The site on this target, a haloacid dehalogenase superfamily protein (subfamily IA) from Halobacteriales, posed a problem of mixed chemistry. Its helices, strand and loops set nonpolar side chains among several carboxylates and an arginine. Covering nonpolar surface is generally favorable, whereas taking water away from a charge is costly unless a polar partner replaces it.

Target sequence: MYDAVIFDNDGVLTYLTEIDVLERAIETTFGEFGVADPPAEDIEALHHLTIDDLEAVADSYGFDPAAFWRRRDRNAALAQQAEIRAGRKPAFDDVDVLDGLDVPVGVVSNNQAELVAYVVDYYGLDAVDVAIGRQPTLSGLRTKKPDPSMIETVRSRLGVDEPLYVGDSQSDIVAADRAGIDSAFVRRSHRRDAELSTPATHEIEDLRGLPELVEAGE

Starting binder, a 123-residue nanobody (VHH): EVQLVESGGGVVQPGGSLRLSCAASGFSISDAYLYWYRQAAGIERELIASIGLAGRTRYVDSVKGRFTISRDNSENTMYLQMNSLRAEDTGLYYCASSRPGEITLGEEVMAYWGQGTLVTVSS

In silico complex, binder last:
């Protein structure tokens, strides 16, 4: 049925990053730009990954938004790598399912591209043929999910027609729908009560549900 | 300008050793997957080793145990230590990189390539 599987990272392959870690990375970035103790509302605004919030905050301080964002994303990626090394952002225990799927495997994530590549390497996800995360640029903010661009790029690089997209959030399902491909929603414990306004093609409780969807014996 | 420049190739006798270097400029290797390829005469270029951002290494069976890939992010340089060299190791050796923060398989989609350095193993 499906000729590839494309995975989100956070909440699907690895646990979510604690919000304090990401907020401290934003505070560090402000400090590097000469602002100590930024208001909580500015930290909150830069957590939401929107170009409008970035431009508004950067304008209010007189920062170059592209330079600030590149540094903010670098700091967030480094902080999350440290959490991974410390065991506080582990892979889910079912990621070894990827090894048995017998189709090409990709990763698409709104998390920093550097962090996504680190995850695949650190956890030895050798089944992954193509992985892309969000570039630390204004263009990256414009093309993050639910925009389908990254999914379309991975589909093209894998050379496949009918991939299944696996995610844990509304933006995953919407991005897959916009790319014209089927989706599987992984109802992890952190998403137990989630309600999707755009329904997924499939729901699974964890990645062990994928082999029967993919007909992995293919 | 992005460049990868290989060095350290040369002529060596069977059983000998060489260390290849791949110096990068115009980007930081610290956020890139790095690869060594080789091309023997009459054969398509083949991936022989890779190293990821977390330092995990991968090798094809024909070089496993004899070759070691490594990286020095502070010098922006990747290395290939080649030990116990054999005649069949003769060829052009290329370093390659994905775009920073991307993982890809397939030479058609590699973002950067070096020019290659020649290794000749002959008695």
């Amino acid at each position: 049925m499906y000729d590839a599987v494309i995975f989100d990272n956070d909440g699907v392959l690895t646990y979510l990053t604690e919000i304090d870690v990401l907020e401290r990375a934003i505070e560090t970035t402000f400090g590097e730009f000469g602002v100590a103790d930024p208001p909580a509302e500015d930290i909150e605004a830069l957590h939401h990954l929107t170009i409008d919030d970035l431009e508004a905050v950067a304008d209010s301080y007189g920062f170059d938004p592209a330079a600030f964002w590149r540094r903010r994303d670098r700091n967030a990626a480094l902080a999350q790598q440290a959490e991974i090394r410390a065991g506080r952002k582990p892979a889910f225990d079912d990621v070894d399912v990827l090894d048995g799927l017998d189709v090409p495997v990709g990763v698409v994530s709104n998390n920093q591209a550097e962090l996504v590549a680190y995850v695949v390497d650190y956890y030895g996800l050798d089944a992954v043929d193509v992985a892309i995360g969000r570039q630390p640029t204004l263009s990256g903010l414009r093309t993050k999910k639910p925009d389908p661009s990254m999914i379309e790029t991975v589909r093209s690089r894998l050379g496949v027609d009918e991939p299944l997209y696996v995610g844990d959030s509304q933006s995953d399902i919407v991005a897959a729908d916009r790319a014209g491909i089927d989706s599987a929603f992984v109802r992890r414990s952190h998403r137990r009560d989630a309600e999707l306004s755009t329904p997924a093609t499939h729901e699974i409780e964890d990645l062990r549900g994928l082999p029967e969807l993919v007909e992995a014996g293919e | 300008e992005v460049q990868l420049v290989e060095s350290g190739g040369g002529v060596v006798q069977p059983g000998g050793s060489l260390r290849l270097s791949c110096a990068a400029s115009g980007f930081s290797i610290s956020d890139a997957y790095l690869y060594w390829y080789r091309q023997a005469a009459g054969i398509e270029r083949e991936l022989i080793a890779s190293i990821g951002l977390a330092g995990r290494t991968r090798y094809v069976d024909s070089v496993k145990g004899r070759f070691t890939i490594s990286r020095d992010n502070s010098e922006n340089t990747m290395y290939l230590q080649m030990n116990s060299l054999r005649a069949e190791d003769t060829g052009l050796y290329y370093c390659a990189s994905s775009r920073p923060g991307e993982i890809t398989l397939g030479e058609e989609v590699m973002a950067y390539w070096g020019q290659g350095t020649l290794v000749t193993v002959s008695s």

None of these binders was made or assayed, and all structures and binding effects are predictions. Numbering runs sequentially along each chain and follows no antibody scheme. Each design was built on and compared with the reference, meaning the best binder so far, initially the starting nanobody.

## Design 1: G106I

Carrying G106I, the nanobody was predicted to be a far stronger binder than the reference. G106, in CDR3, had made no lasting contact with the target, whereas isoleucine lay against target V130 and L158. The branched hydrocarbon probably covered a nonpolar patch between strand and helix that glycine could not reach. Elsewhere, the backbone of binder P100 gained a hydrogen bond to target Q135, and binder L105 lost its packing against target D129. This design became the reference.

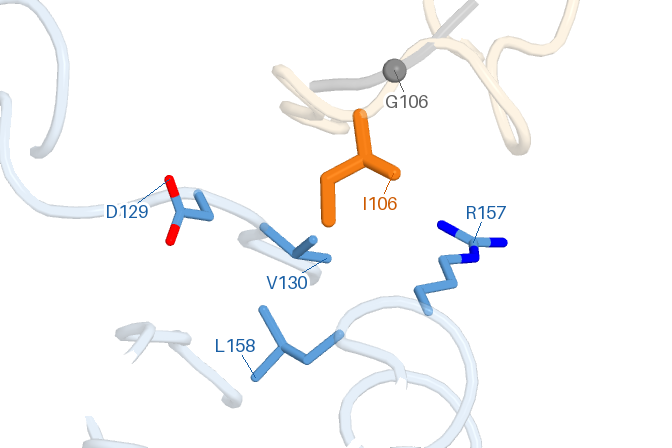
G106I is shown with the old residue in gray, the new side chain in orange, and target D129, V130, R157 and L158 in blue. The close-ups each come from a single predicted structure, whose polar contacts are dashed; the text goes by what most predictions agree on, which may be fewer bonds.

## Design 2: E102Y

For predicted binding to the target, E102Y was very harmful. The CDR3 glutamate had rested on target I132 and formed a salt bridge with target R157. The tyrosine variant could not be placed reliably on the target, so its contacts were unknown, but losing the charge that paired with R157 was a plausible cause.

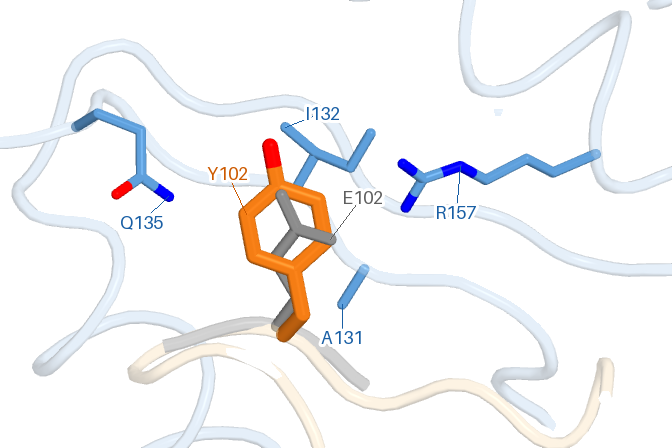
E102Y is shown with target A131, I132, Q135 and R157.

## Design 3: A54K

With A54K, the modelled association with the target deteriorated sharply. In CDR2, A54 had nestled against target Y118, D121 and Y122 while its backbone hydrogen-bonded to D121. No dependable structure emerged for the lysine complex. A positive charge might seem suited to an acidic target, but a space that fitted a methyl group may have been too tight for so long a side chain.

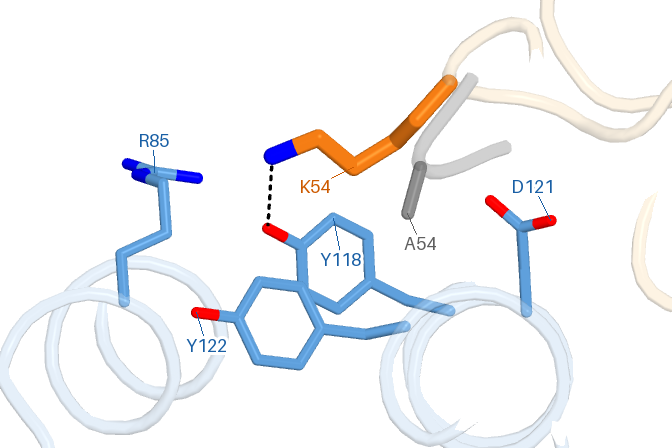
A54K is drawn beside target R85, Y118, D121 and Y122.

## Design 4: G101E

In silico, G101E greatly lowered affinity for the target. G101 of CDR3 had only grazed target A113, E114, A117 and A131. Glutamate pressed against A113 and E114, bringing its negative charge close to that of E114. Binder L53 lost contact with target E114, and the bond from binder P100 to target Q135 disappeared. Both crowding and repulsion could have contributed.

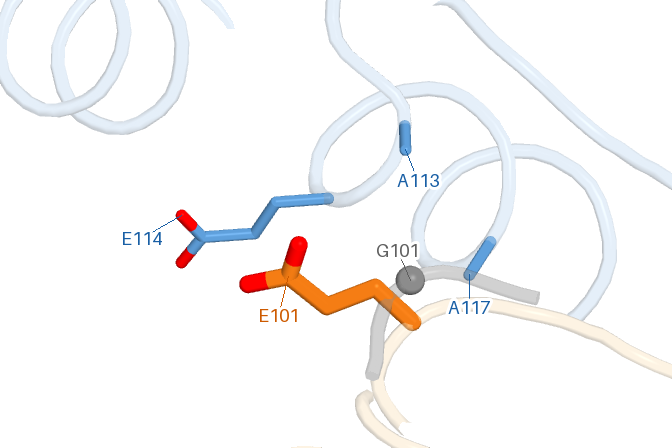
G101E appears with target A113, E114 and A117.

## Design 5: E102W

Carrying E102W, the nanobody was expected to bind far more weakly than the reference. As with tyrosine, no trustworthy binding arrangement was found. Both aromatic residues offered nonpolar surface for target I132, but both added bulk and removed the carboxylate facing target R157. Together they suggested that this position depended on the charge or slimmer shape of glutamate.

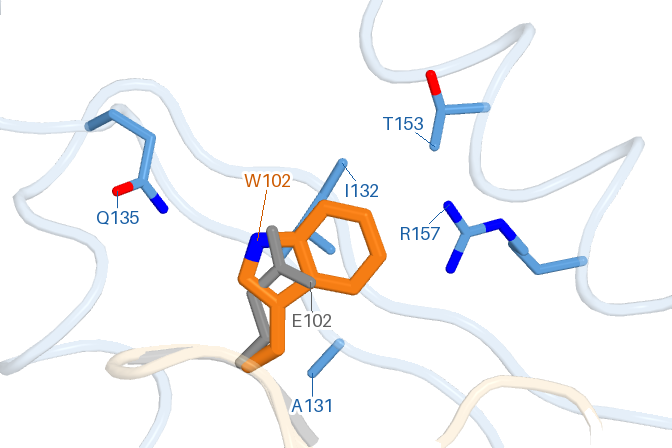
E102W is shown among target A131, I132, Q135, T153 and R157.

## Design 6: R99Y

For binding to the target, R99Y was computed to be strongly detrimental. R99 of CDR3 had sat near target R157, so a neutral replacement might have relieved repulsion. Instead, the placement of the nanobody became uncertain. The contacts did not explain this, although the arginine may have helped to shape its own loop.

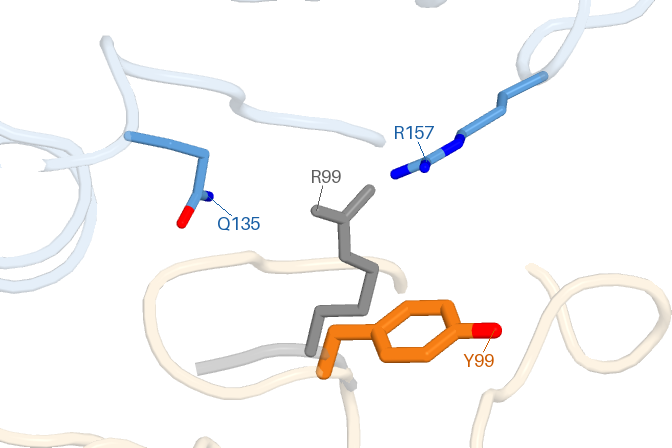
R99Y is drawn with target Q135 and R157.

## Design 7: R56H

With R56H, the predicted association weakened. R56 of CDR2 had lain along target D121 and G124 and formed a salt bridge with target D126. Histidine kept both the backbone hydrogen bond to D121 and the packing there, but lost G124 and met D126 with a hydrogen bond instead. Binder P100 also lost its bond to target Q135. A shorter, mostly neutral side chain was probably a poorer partner for this acidic patch.

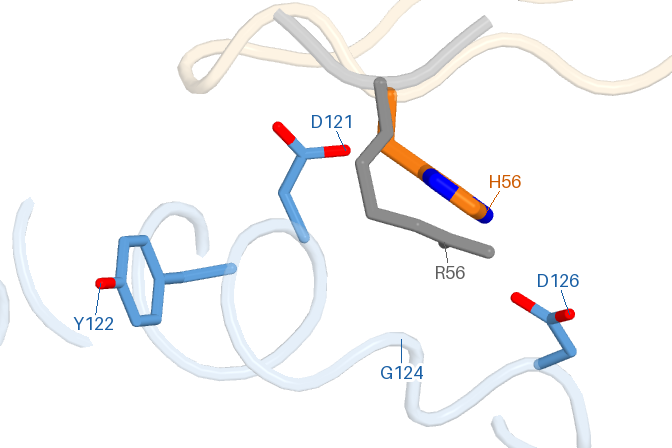
R56H appears beside target D121, Y122, G124 and D126.

## Design 8: R56T

In silico, R56T reduced affinity by a wide margin. Threonine retained the backbone hydrogen bond to target D121 and also bonded to it through its side chain. However, it gave up arginine's packing against target D121 and G124 and made no contact with target D126. Since histidine had still reached D126 and suffered less, reach seemed to matter here as well as charge.

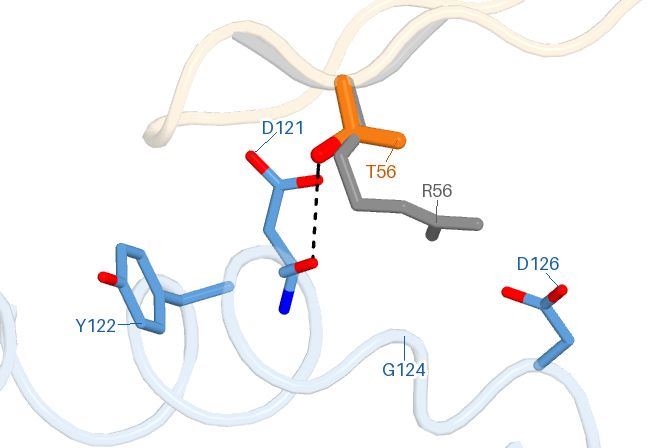
R56T is shown with target D121, Y122, G124 and D126.

## Design 9: S30T

Carrying S30T, the nanobody was predicted to bind about as well as the reference. Neither serine nor threonine at this CDR1 position touched the target consistently, so the added methyl group apparently had little to act on. The substitution was not carried forward.

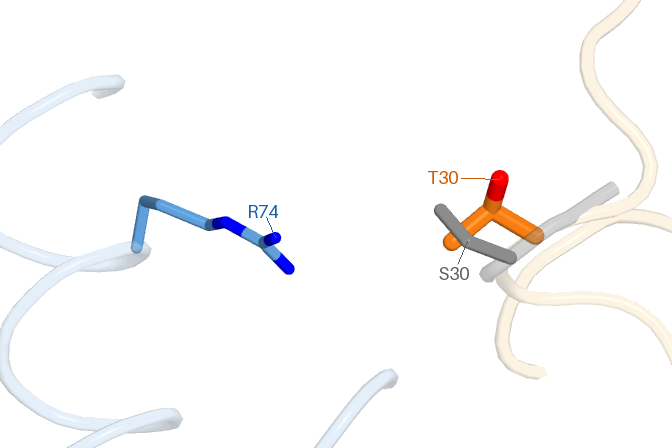
S30T is drawn with target R74.

## Design 10: V109L

For modelled binding, V109L was very damaging. Valine and leucine both leaned on target R157 from this CDR3 position, and the differences lay elsewhere. Binder I106 lost contact with target V130, binder L53 with target E114, and binder P100 with target Q135. The longer, differently branched leucine may have shifted how the nanobody sat, disturbing contacts well beyond its own.

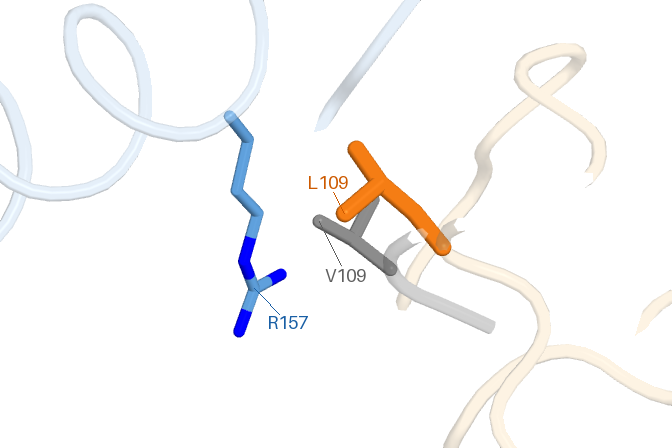
V109L appears next to target R157.

## Design 11: G101A

With G101A, the computed association deteriorated. Where glycine had merely brushed the helix, the new methyl group rested against target A113 and E114, and the hydrogen bond between binder P100 and target Q135 was lost. Alanine carries no charge, so repulsion alone could not account for the behavior of this position. The loop probably needed the small size or backbone freedom of glycine.

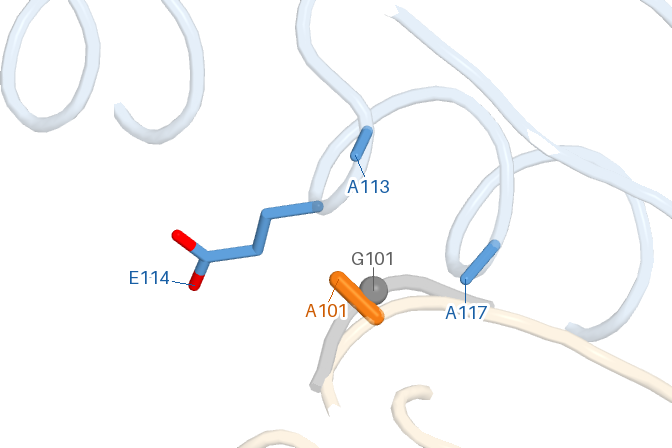
G101A is shown beside target A113, E114 and A117.

## Design 12: Y33W

In silico, Y33W left affinity essentially unaltered. The CDR1 tyrosine had lain against target D121 and hydrogen-bonded to its backbone. Tryptophan touched target V120 as well as D121, and its hydrogen bond went to the backbone of target A117. Either aromatic donor seemed able to serve along this helix, and the reference kept Y33.

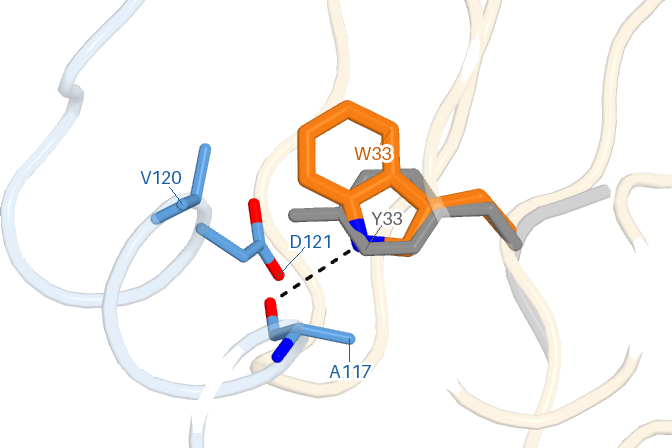
Y33W is drawn with target A117, V120 and D121.

## Design 13: G101D

Carrying G101D, the nanobody was a much weaker binder than the reference by prediction. Aspartate replaced the glancing contact of glycine with packing against target A113 and E114. Binder L53 came away from target E114 and A117, and binder D31 no longer sat near the like charge of E114. Both acidic replacements fared worse than alanine, consistent with a penalty for size compounded by negative charge beside an acidic helix.

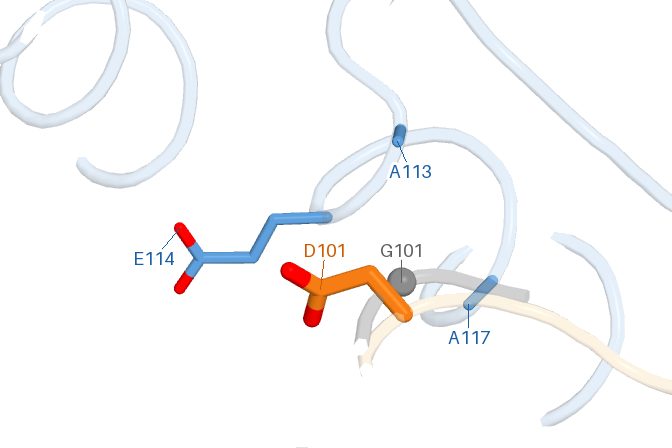
G101D appears with target A113, E114 and A117.

## Design 14: I103V

For binding to the target, I103V was predicted to be beneficial. Like isoleucine, valine at this CDR3 position sat against target A117, V120 and A131 and formed a main-chain hydrogen bond with the backbone of A131. Binder P100 lost its bond to target Q135, suggesting that this bond was dispensable. The contacts did not explain the gain, though the smaller side chain may have fitted with less strain. I103V joined G106I in the reference.

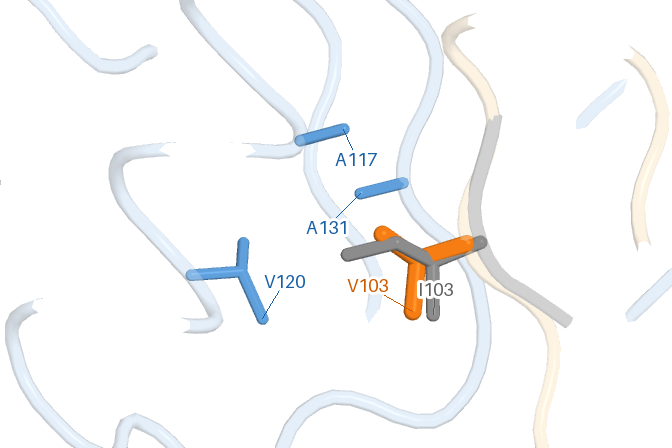
I103V is shown among target A117, V120 and A131.

## Design 15: L105H

With L105H, the modelled association seemed to hold steady. Histidine preserved the hydrogen bond between the CDR3 backbone and that of target D129, and added packing against D129. Binder R56 gained contact with target Y122, while binder Y33 lost its hydrogen bond to the backbone of target A117. These changes may have offset one another, and the substitution was not retained.

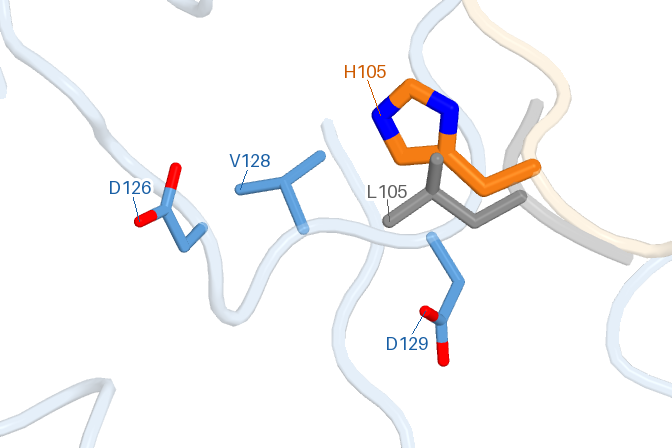
L105H is drawn beside target D126, V128 and D129.

## Design 16: I106W

In silico, I106W lowered affinity steeply. In the reference, I106 touched target D129, V130 and L158. Tryptophan kept D129 and L158, reached target P104 and hydrogen-bonded to D129, but lost V130. Binder D31 also lost a salt bridge with target R74, and binder R58 its packing against target D126. The indole was probably too large to settle where isoleucine had, and its new contacts did not compensate.

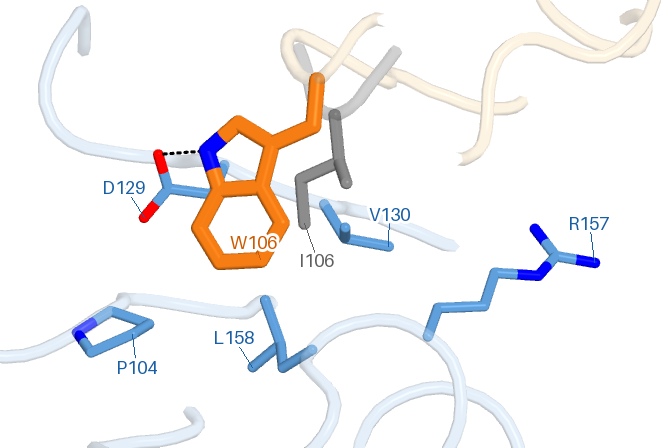
I106W appears with target P104, D129, V130, R157 and L158.

## Design 17: L105Y

Carrying L105Y, the nanobody was expected to be a stronger binder than the reference. Tyrosine, like leucine, made only a backbone-to-backbone hydrogen bond with target D129, so the contacts left the improvement unexplained. An effect on loop shape or solvation was possible, although the ring of histidine had brought no such gain. L105Y was carried forward.

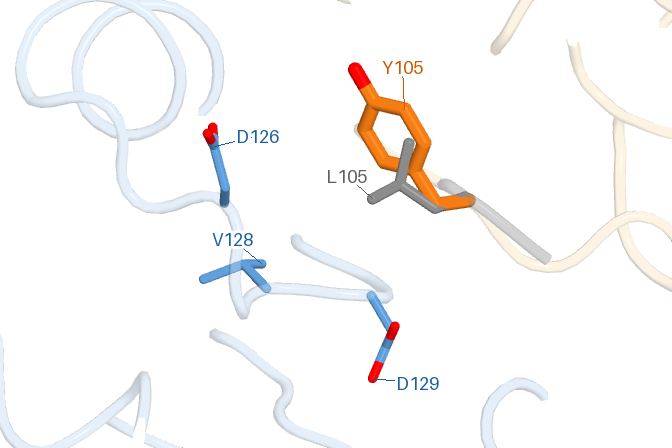
L105Y is shown with target D126, V128 and D129.

## The resulting binder and its site

The best design overall was I103V/L105Y/G106I. It was predicted to bind far better than the starting nanobody, and its interface was modelled with confidence.

Final sequence: EVQLVESGGGVVQPGGSLRLSCAASGFSISDAYLYWYRQAAGIERELIASIGLAGRTRYVDSVKGRFTISRDNSENTMYLQMNSLRAEDTGLYYCASSRPGEVTYIEEVMAYWGQGTLVTVSS

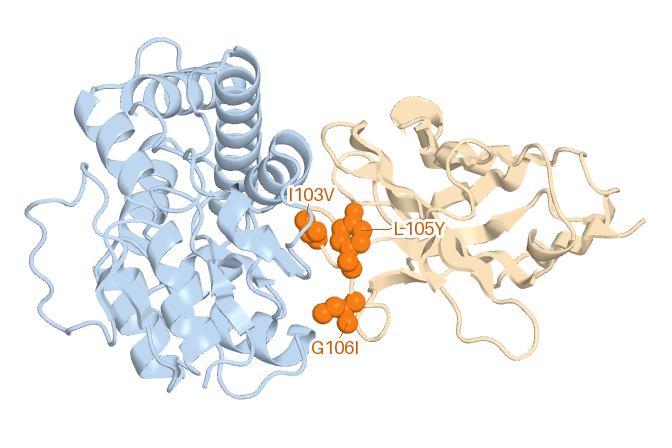
The whole final complex is shown with the target in pale blue, the binder in pale orange and the side chains of I103V/L105Y/G106I as orange spheres.

In CDR3, the predictions favored backbone pairing supported by compact, branched side chains. Binder positions 103 and 105 hydrogen-bonded to the backbones of target A131 and D129, with valine preferred at 103 and, for unclear reasons, tyrosine at 105. The largest gain came from isoleucine at binder position 106, over target V130 and L158. Beside target R157, the favored binder residues were E102 for its salt bridge and V109 for its packing.

Around the acidic helix, the predictions favored a close approach of CDR2, whose backbone from L53 to R56 hydrogen-bonded to target D121. This went with a small alanine at binder position 54 and a long, positive arginine at 56, which joined binder R58 in pairing with target D126. Binder position 33 accepted tyrosine or tryptophan, and position 30 serine or threonine.

The predictions argued against extra bulk where the binder already fitted closely: lysine at 54, tryptophan at 106, leucine at 109, and every side chain tried in place of G101, especially the acidic ones. They also disfavored shortening binder R56 and replacing binder R99 or E102 with an aromatic residue.